User: The target is a MerR family transcriptional regulator from Alphaproteobacteria, possibly just one domain of it, and the binder is a nanobody.

Target: MSRVYSVEELVAAIPGLTLTRLRRLEASEVVRPMITDDAAPAYRAVDRARLQLACHLSEVFDLDEDALGLVMDLVDRMHGLHAELDALLRAVAEQPEPVRRELGRAFIRYRRARGRAPE

Starting nanobody: QVQLVETGGGLVQAGGSLRLSCAASGNISSILLSGWFRQAPGKQRELVAAILIDGGAKYADSVKGRFTISRDNTKGSVYLQMNSLKPEDTAVYYCAALPYSLEIPPAVYWGRGTQVTVSS

Predicted structure:
Amino acid sequence: MSRVYSVEELVAAIPGLTLTRLRRLEASEVVRPMITDDAAPAYRAVDRARLQLACHLSEVFDLDEDALGLVMDLVDRMHGLHAELDALLRAVAEQPEPVRRELGRAFIRYRRARGRAPE
Amino acid sequence: QVQLVETGGGLVQAGGSLRLSCAASGNISSILLSGWFRQAPGKQRELVAAILIDGGAKYADSVKGRFTISRDNTKGSVYLQMNSLKPEDTAVYYCAALPYSLEIPPAVYWGRGTQVTVSS
Repeated sequence: MSRVYSVEELVAAIPGLTLTRLRRLEASEVVRPMITDDAAPAYRAVDRARLQLACHLSEVFDLDEDALGLVMDLVDRMHGLHAELDALLRAVAEQPEPVRRELGRAFIRYRRARGRAPE
Repeated sequence: QVQLVETGGGLVQAGGSLRLSCAASGNISSILLSGWFRQAPGKQRELVAAILIDGGAKYADSVKGRFTISRDNTKGSVYLQMNSLKPEDTAVYYCAALPYSLEIPPAVYWGRGTQVTVSS
């Protein structure tokens, strides 16, 4: 089972995080706690990392909650796209070599066409 | 890795203008969030202006109406146009950026800074 954190553990571990700030970040969907059997919120290691980044950006760049939410959403989308690409590449790696070669050539052709400047 | 390089600093008389540029190098060409910061001798580093990838910008109250942050998404460059400069604007100016990155969590990168000196 992956390590989980309580609210108290997060507030103690993350500089600048208060209970009030955590509740605001949850309301803005920057982080979503796990649902536990006793309805107590629990947080995964990835949630702690998100909160660390969110607090850091908020303090450094003085972002309001909406701007912070936009940035965190874009980070999530980037990581999600890379995870999907990784899954695709693993599926390609399972194919016979002639198929992998043809896919590789096609990929290069599509990338080259996309990078071509319009007239 | 990503390197940020500031240019455009220098000595200018009060009332003058300067344009700072921040160029990102390395493999990262897309920047989610950028900002200009400054640190005067004996003071804490402070945010001057920030800009999101969608173009939304914010400014410190002390520079509103005088400074304009902008970005060139194709080059990944960030600019700070500084008009009506005052001696109080004298500081080292730093560029900072959060690029698109696979790091978890993504890291904020900082430039080395460029000196701006405004003489009375």

Where is the binding site?

Advisor: In the model, it is a largely hydrophobic, helical surface running from target Leu53 to His82, with Asp62 and Leu63 in a loop. Every structure and every verdict on binding here comes from computation, not experiment. Numbering is sequential along each chain, with no antibody scheme. Each mutant is compared with the parent, the best nanobody so far.

User: Binder Leu32, in CDR1, rests against target Leu74. What does Leu32Val do?

Advisor: It underperforms in silico and gives no reliable pose. The shorter valine may reach the target helix less well.

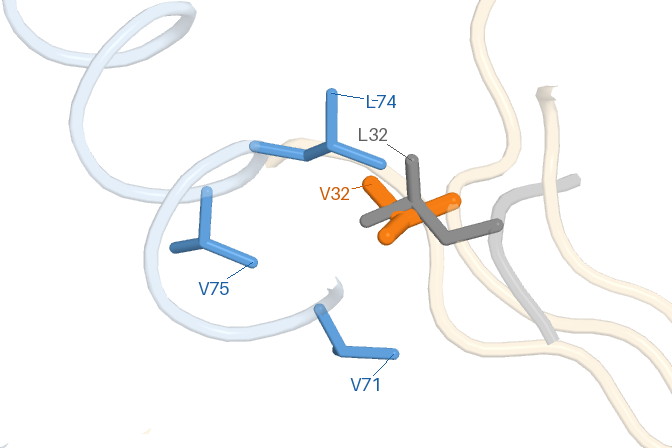
Leu32Val near target Val71, Leu74 and Val75, with the old side chain gray, the new one orange and the target's residues blue. In every panel, a dashed line is a polar contact in that particular model; the text goes by what most predictions agree on, which may be fewer bonds.

User: What about Gly35Val, Lys58Asp and Ile104Gly together? Gly35 grazes target Phe61 and Ile104 grazes His79, while Lys58, in CDR2, forms a salt bridge and a backbone hydrogen bond with target Asp62.

Advisor: This mutant comes out far behind in the prediction, with no dependable pose. Aspartate would face a like charge at Asp62, which may hurt, but the other mutations could contribute.

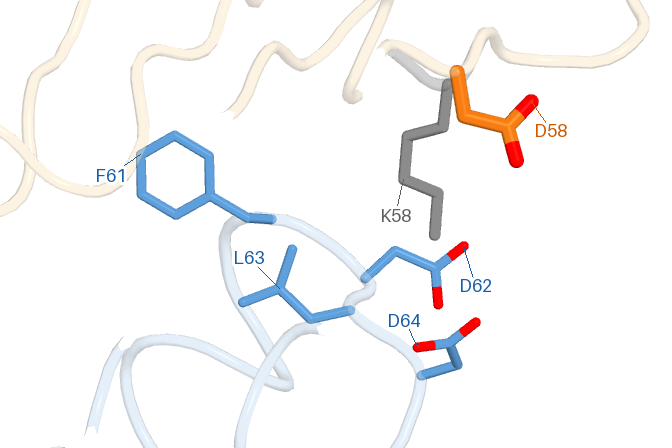
Lys58Asp, overlaid on the parent's pose, near target Phe61, Asp62, Leu63 and Asp64.

User: In CDR3, Leu98 contacts target Leu57. How does Leu98Phe fare?

Advisor: It outperforms the parent in silico and replaces it. The ring contacts target Leu53, Leu57, Val71 and Val75, probably filling a hydrophobic hollow that leucine only partly occupies. Binder Tyr100 also gains target His79 and His82, although binder Glu103 loses its hydrogen bond to His79 and Pro106 loses Val75 and His79.

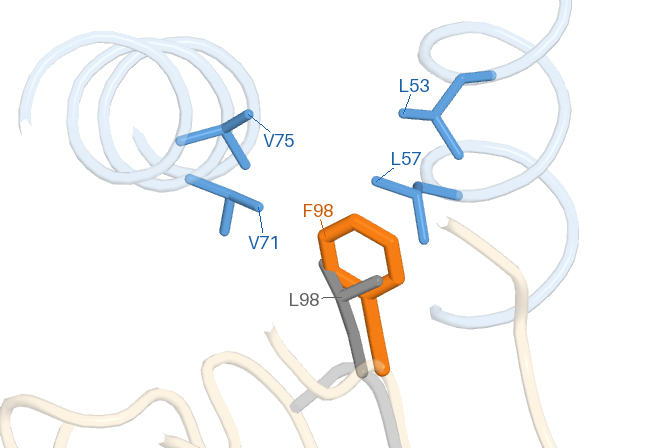
Leu98Phe among target Leu53, Leu57, Val71 and Val75.

User: In this parent, Leu32 lies against target Met78 and Gly35 still grazes Phe61. What if Leu32Asn and Gly35Asn accompany Phe98Leu, at that hollow?

Advisor: The mutant falls far behind in the prediction and cannot be placed confidently. Giving up the ring and putting polar amides beside hydrophobic residues could both be costly.

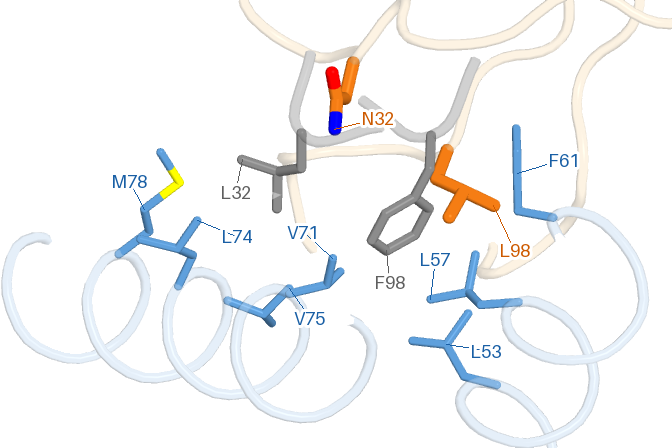
Phe98Leu and Leu32Asn, overlaid on the parent's pose, near target Leu53, Leu57, Val71, Leu74 and Met78.

User: And Leu32Val alone, now that the leucine touches target Met78?

Advisor: Again it underperforms in silico. Valine contacts target Val71 instead, so leucine's extra length seems useful in both backgrounds.

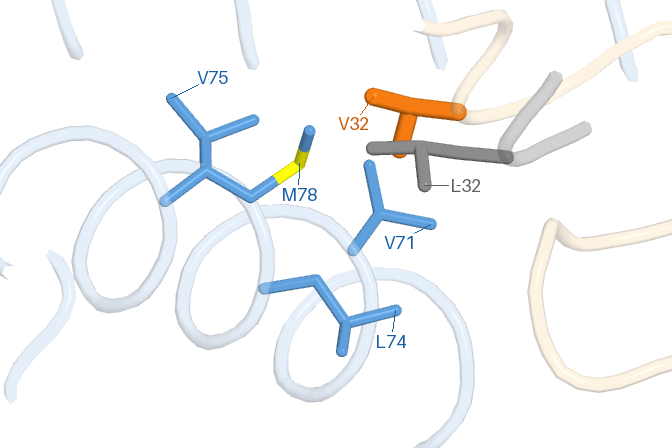
Leu32Val beside target Val71, Leu74, Val75 and Met78.

User: Phe98 sits among target Leu53, Leu57, Val71 and Val75. What happens with Phe98Met?

Advisor: The prediction puts it far behind, without a trustworthy pose. Methionine is hydrophobic too, so the hollow apparently prefers a broad, rigid ring to a flexible chain.

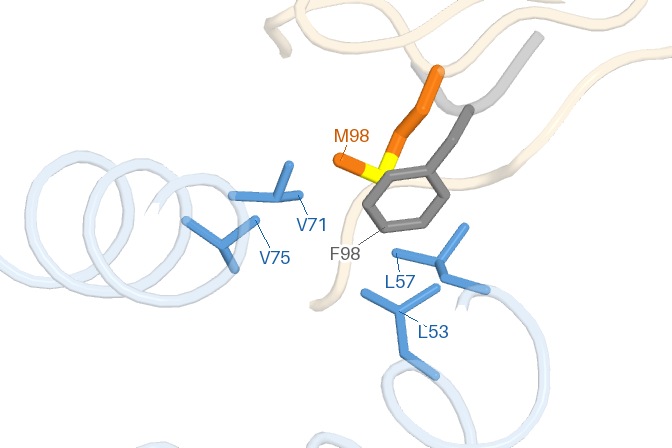
Phe98Met with target Leu53, Leu57, Val71 and Val75.

User: Val108, late in CDR3, leans on target His56 and Phe61. What about Val108Ser?

Advisor: It underperforms badly in silico. Serine only brushes His56, and the pose shifts. Binder Phe98 loses target Leu53 and Val71, Leu33 trades Leu63 for Leu57, and Leu32 gains Val71 and Val75. Valine's nonpolar contact with Phe61 may help keep the nanobody seated.

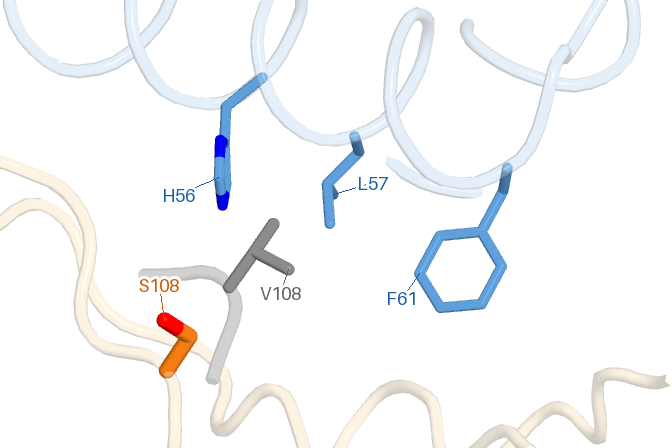
Val108Ser near target His56, Leu57 and Phe61.

User: CDR1's Leu33 nestles against target Phe61 and Leu63. How does Leu33Trp do?

Advisor: It comes out far behind in the prediction, and its placement is uncertain. The indole is probably too bulky for this spot.

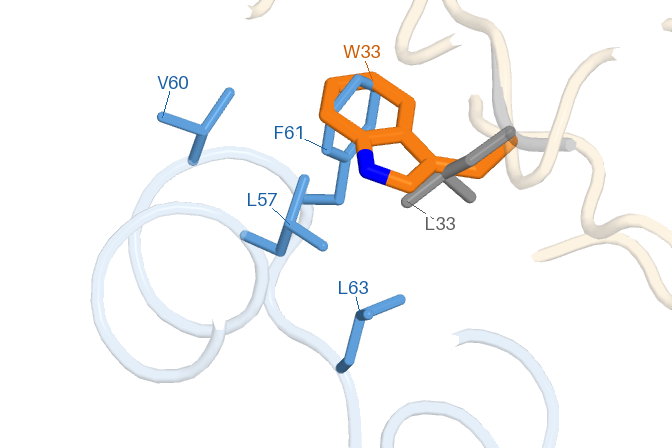
Leu33Trp, overlaid on the parent's pose, near target Leu57, Val60, Phe61 and Leu63.

User: Tyr100, in CDR3, covers target Met78, His79 and His82 and hydrogen-bonds to His79. What does Tyr100Thr do?

Advisor: It underperforms in silico. Threonine makes no lasting contact, presumably being too short to span that stretch of helix. Binder Leu33 gains target Val71 and Ile53 gains Leu70 and Leu74, while Leu47 loses Phe61.

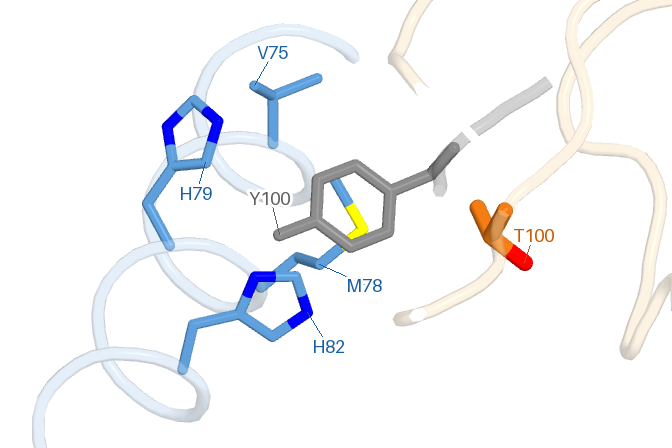
Tyr100Thr near target Val75, Met78, His79 and His82.

User: What about Ser34Asp, Leu52Phe and Pro106Met? All three touch the target only lightly: Ser34 at Phe61, Leu52 at Ala67, Leu70 and Val71, and Pro106 at Leu53.

Advisor: Together they come out far behind in the prediction, with no convincing pose. A charge beside Phe61, crowding at position 52 and a looser CDR3 are all possible causes.

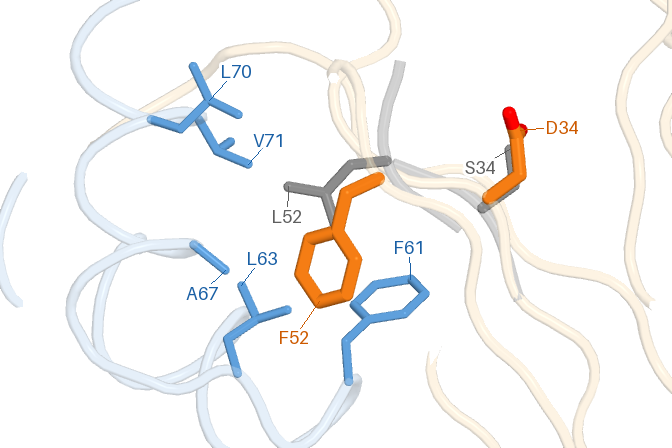
Leu52Phe and Ser34Asp, overlaid on the parent's pose, near target Phe61, Leu63, Ala67, Leu70 and Val71.

User: Suppose Leu32Ser, Leu52Ile and Tyr100Phe are combined. Leu32 meets target Met78, Leu52 skims Ala67, Leu70 and Val71, and Tyr100 spans Met78, His79 and His82.

Advisor: That mutant underperforms in silico. Ser32 has no stable contact, Ile52 meets target Leu70, and Phe100 moves to Val71, Leu74 and Val75, without the His79 hydrogen bond. Binder Phe98 loses Val71 and Val108 loses His56, though Ile53 gains Leu74 and Leu102 gains Met78. Tyrosine's hydroxyl may hold the ring near the histidines, but this mutant doesn't isolate that.

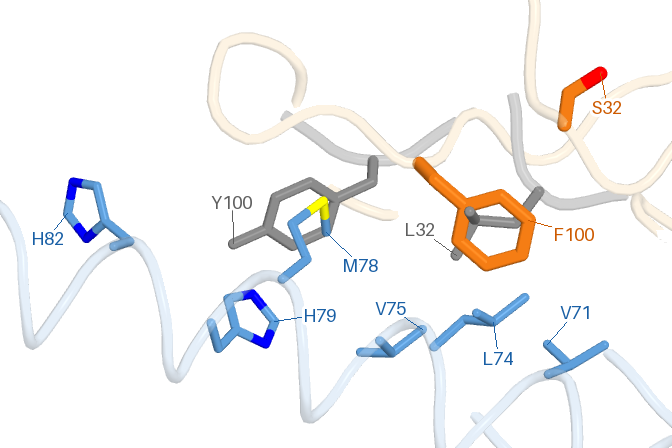
Tyr100Phe and Leu32Ser near target Val71, Leu74, Val75, Met78, His79 and His82.

User: And Leu33Asn, Ala50Ile and Tyr100Trp? Leu33 contacts target Phe61 and Leu63, Ala50 just reaches Phe61, and Tyr100 lies along Met78, His79 and His82.

Advisor: In the prediction it lands far behind, lacking a reliable pose. Asparagine seems ill suited to hydrophobic neighbours, and either larger residue could crowd the interface.

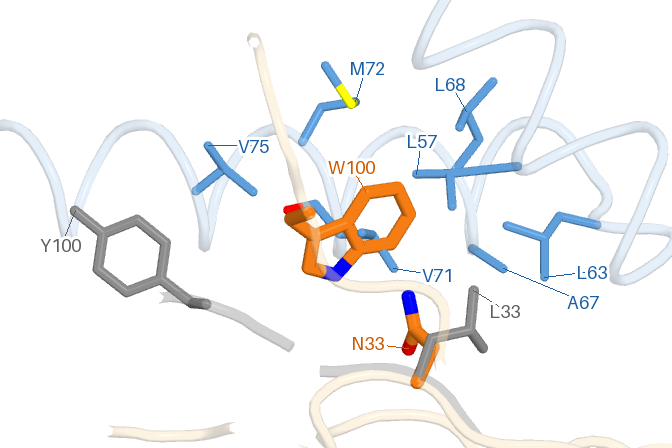
Tyr100Trp and Leu33Asn, overlaid on the parent's pose, near target Leu57, Leu63, Ala67, Val71 and Val75.

User: What does Phe98Lys do, where the ring meets target Leu53, Leu57, Val71 and Val75?

Advisor: It underperforms by a wide margin in silico, and no clear pose emerges. Lysine would likely bury an unpaired charge while giving up the ring's fit.

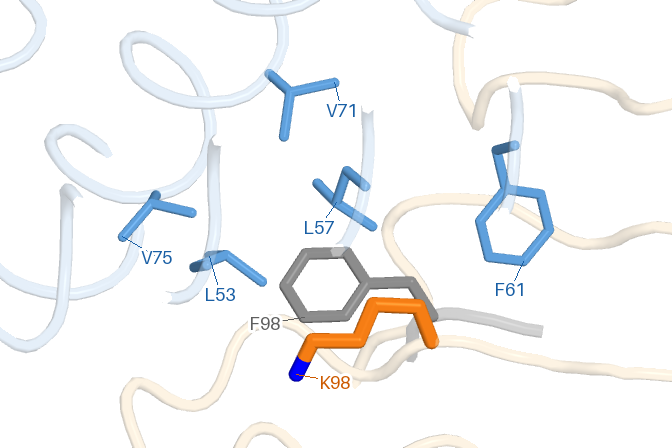
Phe98Lys near target Leu53, Leu57, Phe61, Val71 and Val75.

User: How about Gly35Glu, Tyr100Trp and Leu102Arg? Gly35 grazes target Phe61, Tyr100 covers Met78, His79 and His82, and Leu102 touches His82.

Advisor: This one comes out behind in the prediction and adopts a different pose. Glu35 hydrogen-bonds to target His56. Trp100 lies against target Val30, Arg50, Leu53, Met72, Val75 and His79 and hydrogen-bonds to Asp76. Arg102 forms a salt bridge with Asp76 and a hydrogen bond to the Glu29 backbone, but sits close to target Arg32 and Arg50. That repulsion may offset the gains, though the changed pose obscures the cause.

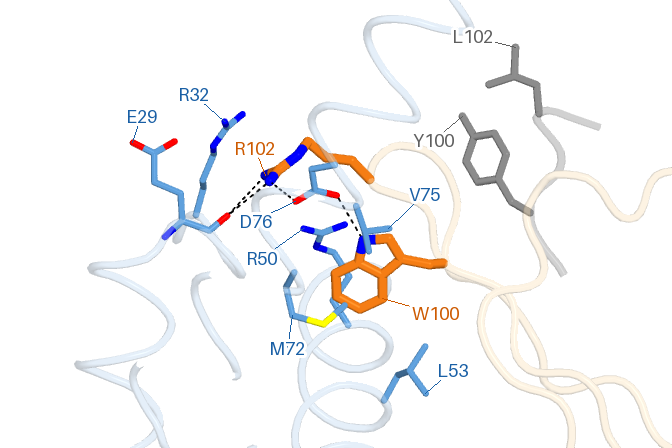
Tyr100Trp and Leu102Arg, with the parent overlaid on the new pose, near target Glu29, Arg32, Arg50, Val75 and Asp76.

User: Consider Leu32Ala, Ala50Ser and Lys58Ala. Leu32 contacts target Met78, Ala50 brushes Phe61, and Lys58 pairs with Asp62.

Advisor: The mutant underperforms heavily in silico and has no credible pose. It removes both a hydrophobic side chain and the salt bridge, and either loss could matter.

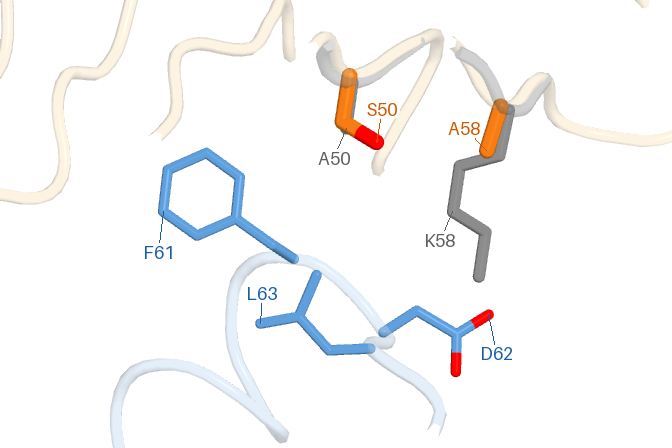
Lys58Ala and Ala50Ser, overlaid on the parent's pose, near target Phe61, Asp62 and Leu63.

User: What about Leu33Ile, Asp54Thr and Leu102Pro? Leu33 rests on target Phe61 and Leu63, Asp54 grazes Leu70, and Leu102 touches His82.

Advisor: The combination comes out ahead in the prediction and becomes the parent. Ile33 keeps target Phe61 and trades Leu63 for Leu57 and Val71. Thr54 still grazes Leu70, Pro102 keeps His82, and binder Val108 loses His56. Isoleucine may fit better, threonine removes a charge near a leucine, and proline may stiffen CDR3, but none can be credited alone.

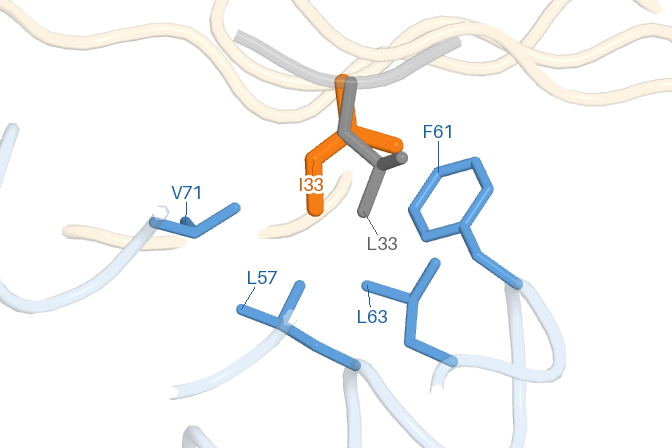
Leu33Ile among target Leu57, Phe61, Leu63 and Val71.

User: Binder Ile53, in CDR2, only brushes target Leu74. What does Ile53Met do?

Advisor: It comes out about level in the prediction, so the parent stays. Methionine makes no persistent contact, suggesting this position contributes little here.

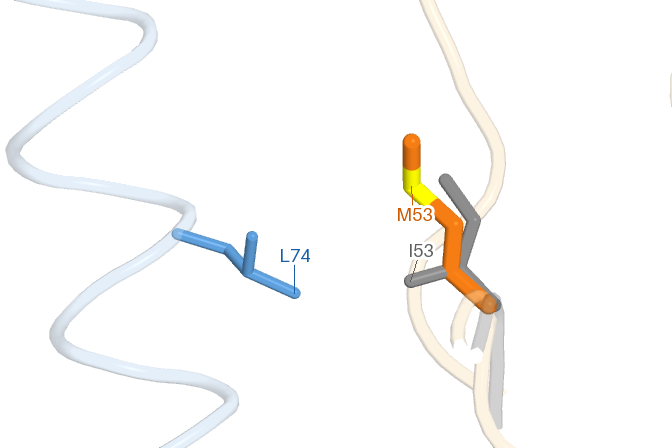
Ile53Met near target Leu74.

User: And Ser29Arg, Ala50Thr and Leu52Arg? Ser29 skims target Met78 and His82, Ala50 grazes Phe61, and Leu52 now rests on Ala67.

Advisor: In silico, the mutant underperforms sharply. Arg29 finds no steady partner, Thr50 contacts target Phe61, and Arg52 stays on Ala67. Binder Ile33 trades Leu57 for Leu63, Leu47 loses Phe61, and Lys58 loses its packing against Asp62, although Val108 regains His56. Unpaired charges or crowding around Phe61 might be responsible.

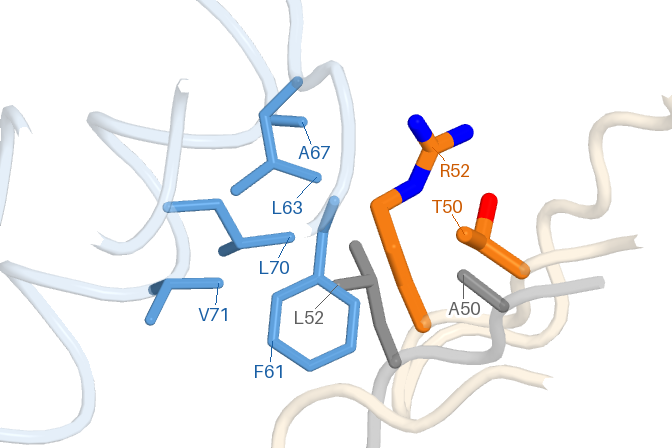
Leu52Arg and Ala50Thr near target Phe61, Leu63, Ala67, Leu70 and Val71.

User: Which design is best overall?

Advisor: The one carrying Leu33Ile, Asp54Thr, Leu98Phe and Leu102Pro. It comes out far ahead of the start in the prediction, with moderate confidence in its modelled interface.

Final nanobody: QVQLVETGGGLVQAGGSLRLSCAASGNISSILISGWFRQAPGKQRELVAAILITGGAKYADSVKGRFTISRDNTKGSVYLQMNSLKPEDTAVYYCAAFPYSPEIPPAVYWGRGTQVTVSS

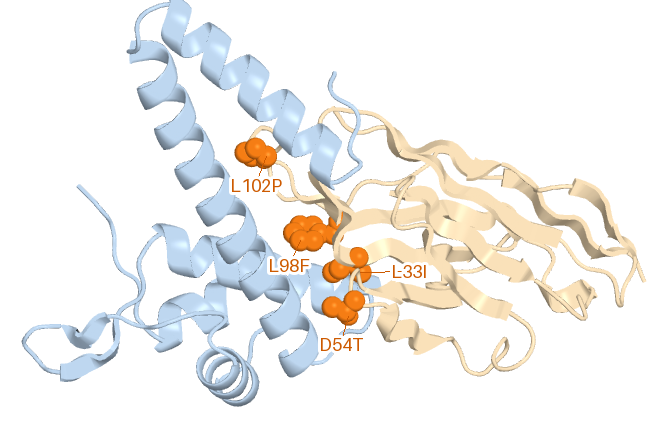
The final complex, with the target pale blue, the binder pale orange and side chains that differ from the start as orange spheres.

User: What does this target want from a binder?

Advisor: The predictions favor well-fitted hydrophobic side chains. The clearest case is phenylalanine at binder position 98, among target Leu53, Leu57, Val71 and Val75. Target Phe61 is surrounded by binder Ile33, Ala96, Val108 and framework Phe37 and Leu47, while binder Phe37 and Trp110 cover target Val60. A medium aliphatic residue suits position 33, leucine suits 32, and valine suits 108.

At the edges, they favor binder Tyr100 along target Met78, His79 and His82. Lys58 opposite target Asp62 also looks worth keeping, though it is never changed alone.

They disfavor shrinking positions 32, 100 or 108, tryptophan at 33, and flexible or charged replacements at 98. Mutants that alter Gly35 or Ala50, both close to target Phe61, also fall behind in the prediction, but always alongside other mutations, so that warning is less certain.